A tryptophan in a loop was the most distinctive residue of this site on AN1-type zinc finger protein 1-like, from neognath birds. It belonged to a largely hydrophobic surface that also took in strand and helix residues, and the binder was a nanobody.

Target sequence: TERIYFQVFLPKGNKEKSKPMFFCSKWSIGKVVDFAASIASLKNDNNKSTSQKLRLCHTASGEALPFEHTLETWLSDKAYPLYNGGNIILEYLDNDVLFIEDTESYFS

Starting binder: QVQLQESGGGLVQAGGSLRLSCAASGNIDSDYFMGWYRQAPGKEREFVAGILDDDTQYADSVKGRFTISRDNAKNTVYLQMNSLKPEDTAVYYCAAIDFDTAEYYWGQGTQVTVSS

Folding the sequences together gives this model.
Amino acid sequence: TERIYFQVFLPKGNKEKSKPMFFCSKWSIGKVVDFAASIASLKNDNNKSTSQKLRLCHTASGEALPFEHTLETWLSDKAYPLYNGGNIILEYLDNDVLFIEDTESYFS
Amino acid sequence: QVQLQESGGGLVQAGGSLRLSCAASGNIDSDYFMGWYRQAPGKEREFVAGILDDDTQYADSVKGRFTISRDNAKNTVYLQMNSLKPEDTAVYYCAAIDFDTAEYYWGQGTQVTVSS
């Protein structure tokens, strides 16, 4: 199926800790972030010149997924694949920051 | 081309109920994510509820009070709003999202006003 379900963990300080969402597997990560931000009512200035970007991050590695990749690229054959029904993190990162060091704190 | 027309808005006392409708026309089918968004004066537009097939999503602020549903035969999406609060006051917009392209189509909006 083209539909992919995640429990999306939201930025630190958000009232809601996480939220179940679904996406199209063929979407770019940028579109996934835009849709998720809309669903969670998060401020999304990714199309502007700002010091931070809202990023989708892998729960195991903490790595921010490149915006131009597709979601299905990450589902199918990487050493750390995402899983349909699994967890993923949405967080604001400084432009020069490409990963989250403490992913475990999102799950407590 | 997708066209959306909202109806059912109005003035209601807190604790009351309203049912919004969104009639869709054009090239729309069950593969479109249909949603409701709202915008209060001076605030950004925010997601309220959405439906794709039988899968639904709700903003936390409305979960348990609002119910989205869809009648494919009438090409219409509904938002049943119960236990309304003054903070629900906003213009409510229907949206259709082509799930393949992430392209949005918007209605013109319908005003909901909840008096205390």

All structures and binding effects described here were predicted by computer, and none was measured in a laboratory. Residues are numbered sequentially along each chain, without an antibody numbering scheme.

In the starting model, the target's W27 lay against F99 and A102 of the binder's CDR3. Binder F33, in CDR1, bridged the target's strand residue F22 and helix residue F35, while D53 and D55 in CDR2 formed salt bridges with target R3. Each mutant was made from the running best, initially this design, and compared with it.

For predicted binding to the target, I97G was highly detrimental. The CDR3 isoleucine had rested on target F35, and the mutant could not be placed reliably on the target. Glycine removed the whole side chain, probably leaving a cavity and loosening the base of the loop.

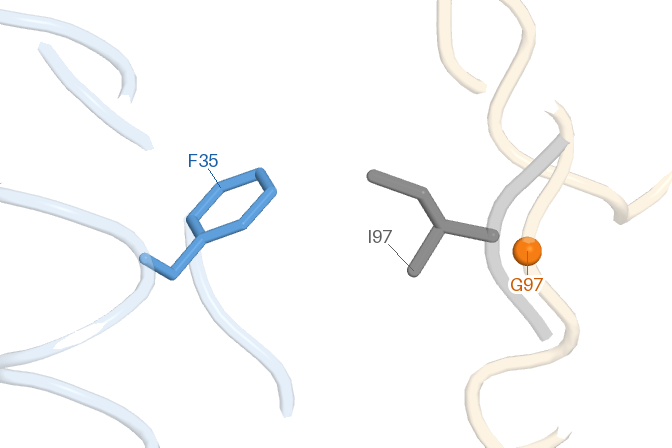
I97G laid onto the earlier design's pose, with the old side chain in gray, the new residue in orange and target F35 in blue. These views use one predicted model apiece and draw its polar contacts as dashes; the discussion ignores those that don't recur across predictions.

The A102W form was predicted to grip the target far less tightly. The small CDR3 alanine had fitted against target W27 and K31, whereas tryptophan left the binding geometry uncertain. There was probably no room for an indole so close to the target's loop and helix.

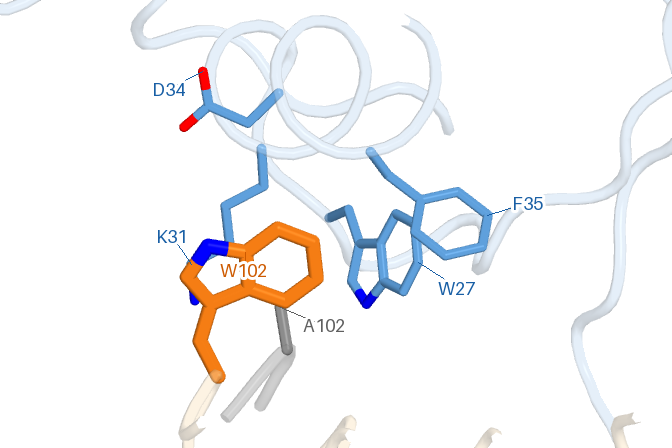
A102W with target W27, K31, D34 and F35.

In models of the complex, F99E bound far less favorably than the running best. Binder F99 had nestled among target F22, F23, C24, W27 and F35, with a backbone hydrogen bond to W27. No dependable complex emerged with glutamate, consistent with the cost of burying a charge among aromatic rings.

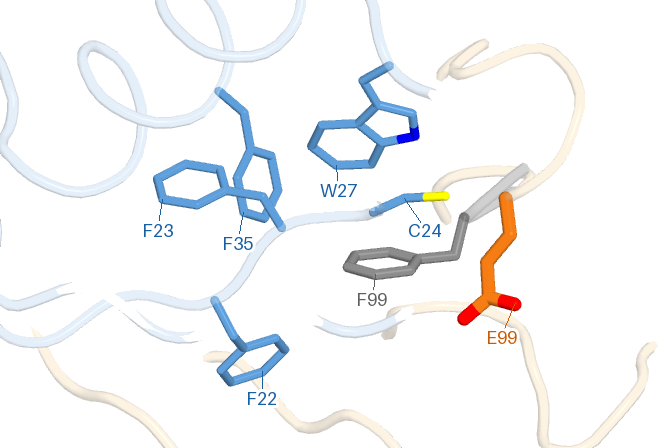
F99E laid onto the earlier design's pose, with target F22, F23, C24, W27 and F35.

In the Q57F mutant, predicted recognition of the target was poorer. The CDR2 glutamine had touched target F22 and I39, but phenylalanine kept only F22. Binder F33 also lost target F22, binder D55 stopped leaning on target Y5, and binder Y58 lost its backbone hydrogen bond to target K19. The rigid ring may have pushed its neighbors out of position.

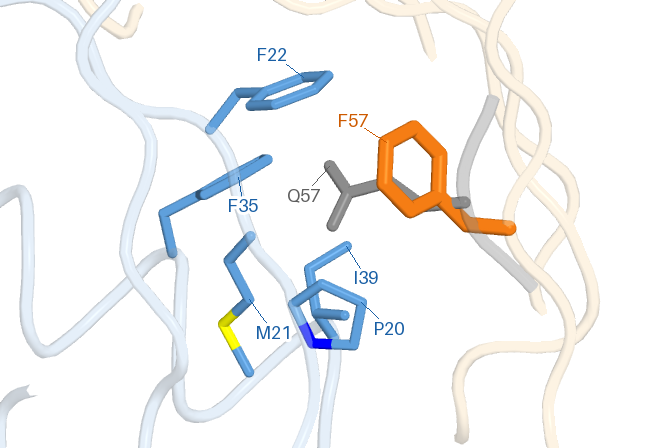
Q57F with target P20, M21, F22, F35 and I39.

With Y104L, the binder was expected to bind less strongly. This CDR3 tyrosine had only grazed F35 and S38 on the target's helix, yet the leucine mutant had no well-defined placement. Such light contacts did not explain the loss.

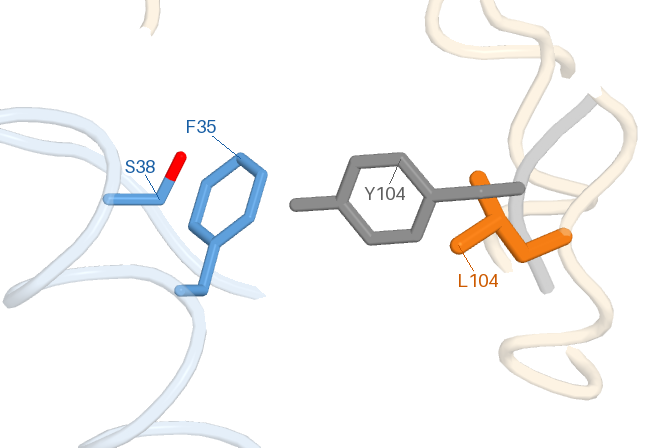
Y104L with target F35 and S38.

As far as computed binding went, F33A was very damaging. The CDR1 ring had spanned target F22 and F35, and without it the model of the complex became unreliable. A methyl group presumably could not fill the space between strand and helix.

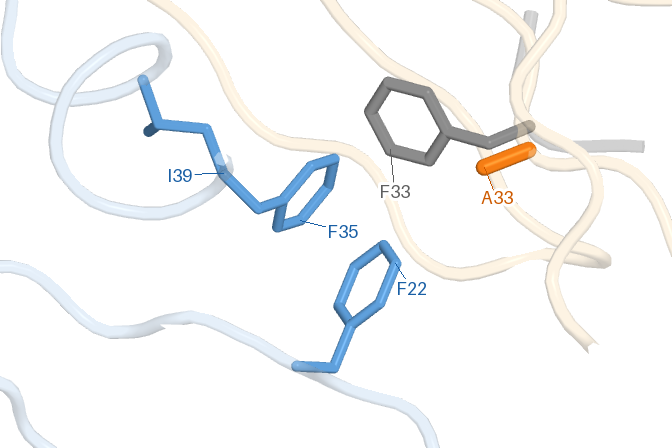
F33A with target F22, F35 and I39.

The F99Y form had a weaker predicted grip on the target. Phenylalanine had occupied the pocket around target F22, W27 and F35, and the tyrosine mutant gave no trustworthy arrangement to inspect. The only addition was a hydroxyl, which may have been costly to bury there.

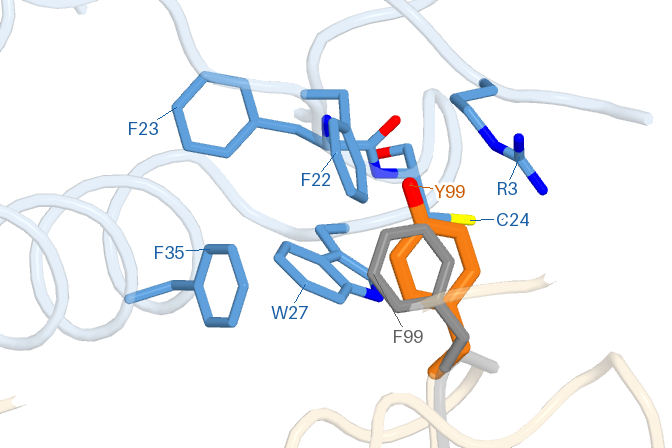
F99Y with target R3, F22, F23, C24, W27 and F35.

In the modelled complex, I97V bound more favorably than the running best and replaced it. Valine, shorter by a carbon, kept the contact with target F35. Salt bridges from binder E44 to target K43 and from binder D60 to target K19 disappeared, so the contacts did not account for the gain. The smaller side chain may have let the hydrophobic surfaces settle together more easily.

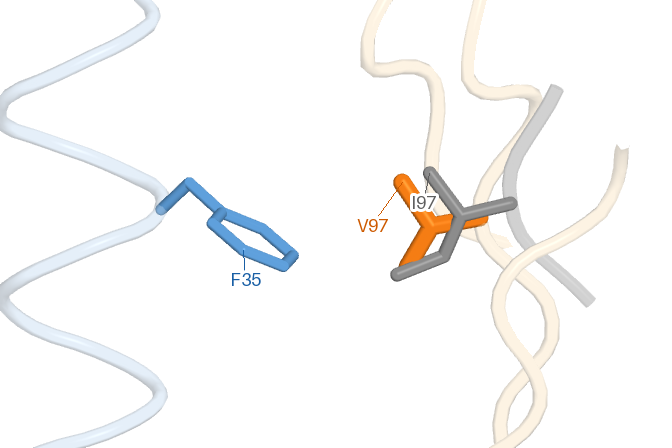
I97V with target F35.

In the D31N+Y58W mutant, predicted recognition was better, and both mutations were carried forward. In CDR1, D31 had made no lasting contact, whereas N31 hydrogen-bonded to target T1. In CDR2, W58 kept the tyrosine's backbone hydrogen bond to target K19. The new bond or the removal of a negative charge could have helped, but neither mutation was tested alone, so the credit could not be divided.

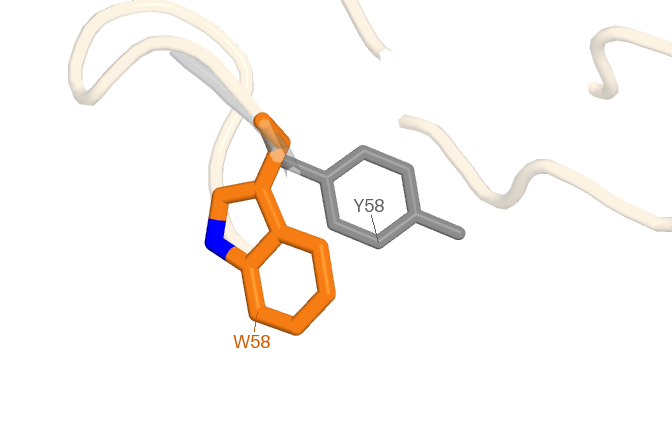
Y58W, with no target residue close enough to be drawn.

After D100E, the binder was expected to bind about as strongly, and the running best stayed unchanged. The CDR3 aspartate had hydrogen-bonded to target T1, while the longer glutamate merely brushed T1 and W27. That bond, at the very end of the target chain, apparently counted for little.

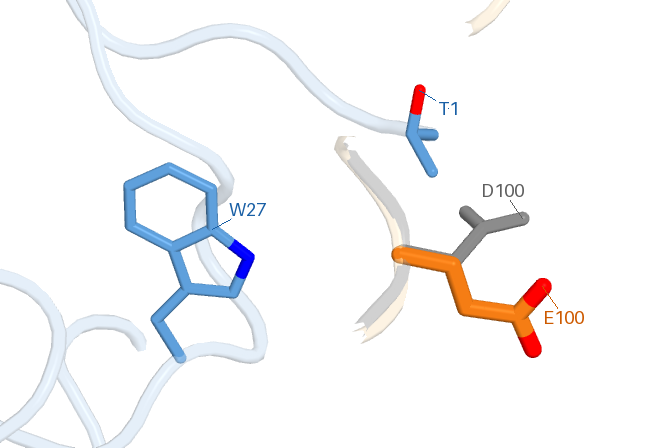
D100E with target T1 and W27.

In terms of predicted binding, F99M was detrimental. Methionine still lay against target W27 and kept the backbone hydrogen bond to it, but gave up target F22, F23, C24 and F35. A flexible hydrophobic chain seemed unable to fill the pocket as a flat ring had.

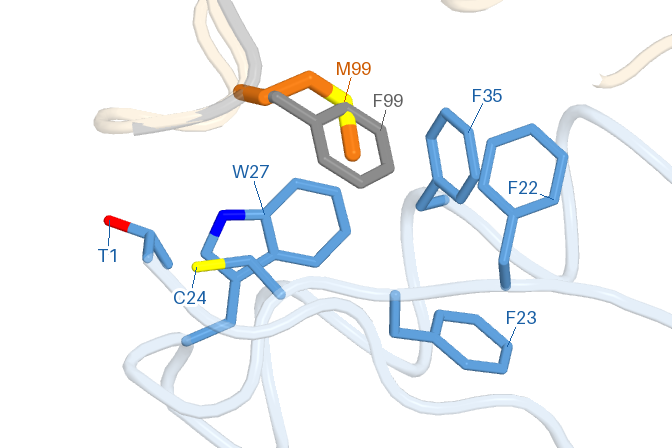
F99M with target T1, F22, F23, C24, W27 and F35.

The L52I+F99I form was computed to hold the target much less tightly. L52 in CDR2 had rested against target R3 and F22, and binder F99 had filled the aromatic pocket. The double mutant could not be positioned with confidence. Loss of the ring was a plausible cause, given the other mutants at position 99, but the share of L52I was unknown.

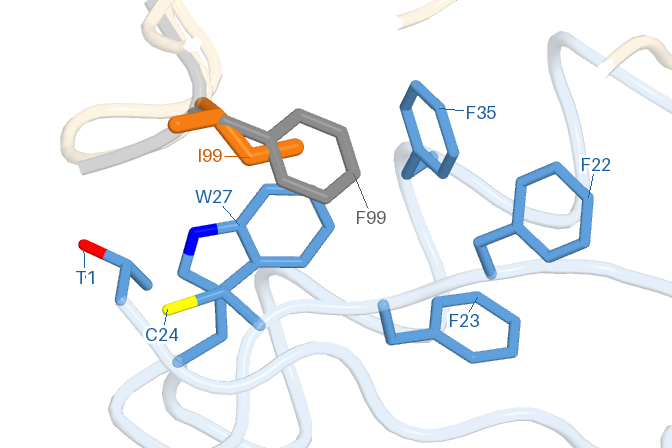
F99I with target T1, F22, F23, C24, W27 and F35.

Modelled with the target, V97T bound far less favorably than the running best. Valine had by then been in only light contact with target F35, and threonine made no persistent contact. Since the two are similar in shape, the large loss suggested that a hydroxyl was poorly tolerated here, perhaps because this position also supported the binder's own hydrophobic residues.

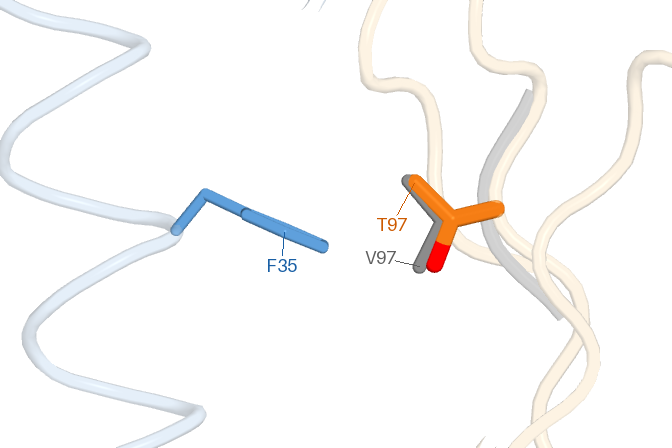
V97T with target F35.

In the Q57L mutant, computed recognition of the target improved, making it the running best. Glutamine had been resting on target I39 alone, while leucine reached F22, F35 and I39. Together with Q57F, this suggested that the space between the target's strand and helix suited a medium-sized aliphatic side chain better than an amide or a bulky ring.

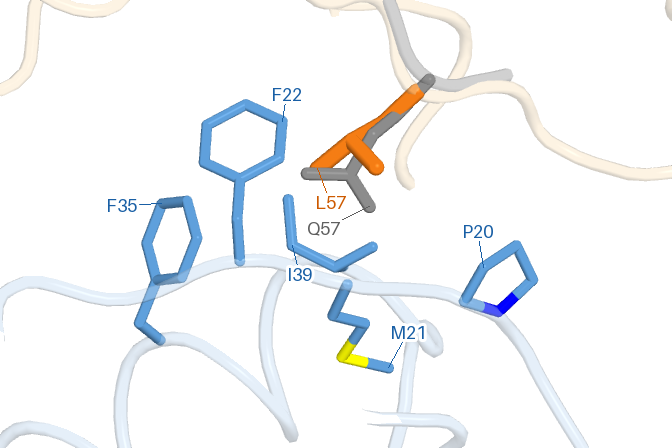
Q57L with target P20, M21, F22, F35 and I39.

Carrying F33K+Y104H, the binder was expected to bind far less strongly. Binder F33 had covered target F22, F35 and I39, and binder Y104 had by then gained a hydrogen bond to target S38. The mutant yielded no reliable complex. A charged lysine in the hydrophobic patch was the likelier cause, although the mutations were not separated.

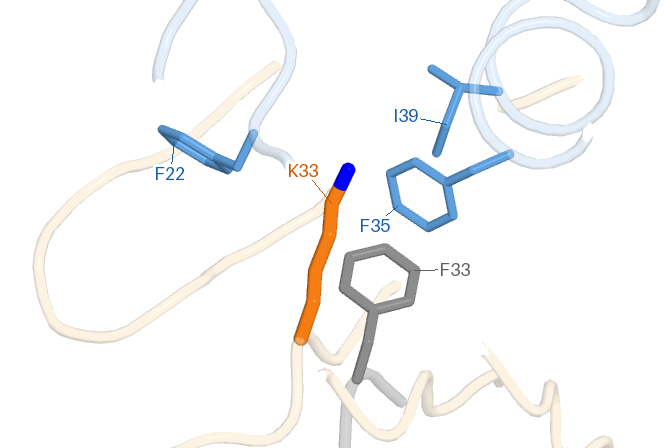
F33K with target F22, F35 and I39.

For predicted binding, F99Y was detrimental on this newer background too. This time tyrosine kept the phenylalanine's contacts with target F22, F23, C24, W27 and F35, and added a hydrogen bond to the backbone of F22. The extra bond perhaps failed to repay the cost of stripping water from the hydroxyl.

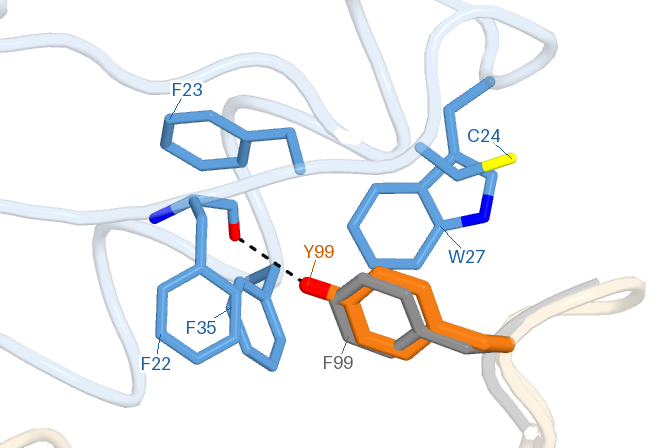
F99Y with target F22, F23, C24, W27 and F35.

The F33R+D100E form had a far looser predicted grip. Binder F33 had sat on target F22, F35 and I39, while binder D100 had only skimmed target T1 and W27. The mutant's position on the target was uncertain. Because D100E alone had been neutral on an earlier background, the exchange of a hydrophobic ring for charged arginine probably did most of the harm.

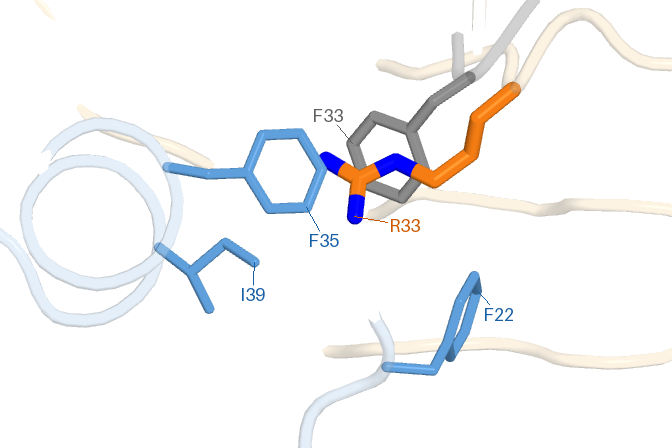
F33R with target F22, F35 and I39.

In the computed complex, Y104T bound about as favorably as the running best, which was retained. The tyrosine's hydrogen bond to target S38 was lost, and threonine formed no stable contact in its place. The bond thus looked dispensable, and the contacts left unexplained why leucine had fared worse here in the starting design.

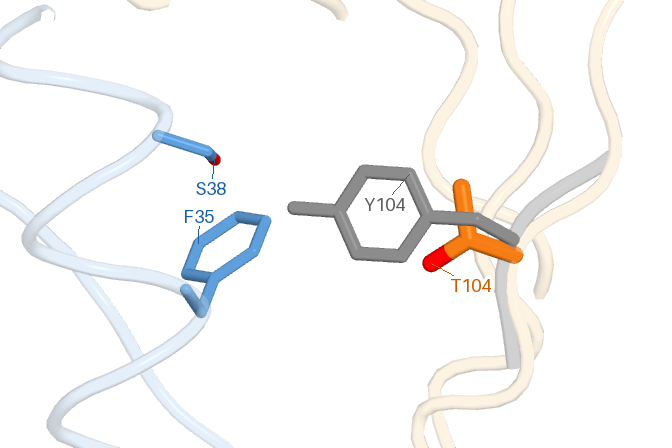
Y104T with target F35 and S38.

The best design overall was D31N+Q57L+Y58W+I97V. It was predicted to bind far better than the starting binder, and its interface was modelled with confidence.

Final binder: QVQLQESGGGLVQAGGSLRLSCAASGNIDSNYFMGWYRQAPGKEREFVAGILDDDTLWADSVKGRFTISRDNAKNTVYLQMNSLKPEDTAVYYCAAVDFDTAEYYWGQGTQVTVSS

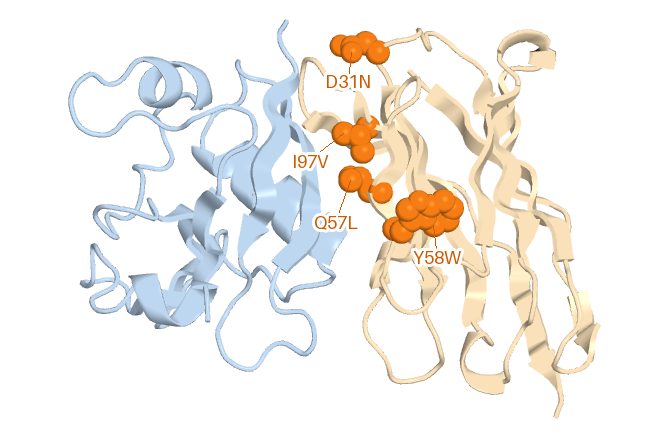
The whole final complex, with the target in pale blue, the binder in pale orange and the side chains that differ from the start as orange spheres.

Against this target, the predictions favored closely fitted hydrophobic side chains over its F22, W27, F35 and I39. On the binder, that meant phenylalanine at 99 for the aromatic pocket, phenylalanine at 33 and leucine at 57 between strand and helix, valine at 97, and a small alanine at 102 beside target W27 and K31. Binder N31 and W58 were favored as a pair. Around this core, the best design kept salt bridges from binder D53 and D55 to target R3, and framework contacts from Y37 to target S38 and from F47 to target I39, though none of these was tested by mutation. Binder positions 100 and 104 tolerated glutamate and threonine, respectively.

The predictions argued against charge or loss of the ring at binder positions 33 and 99, a hydroxyl at 97 or 99, glycine at 97, a large aromatic at 57 or 102, and leucine at 104. On the whole, they rewarded a good nonpolar fit in the core more consistently than an extra hydrogen bond or salt bridge.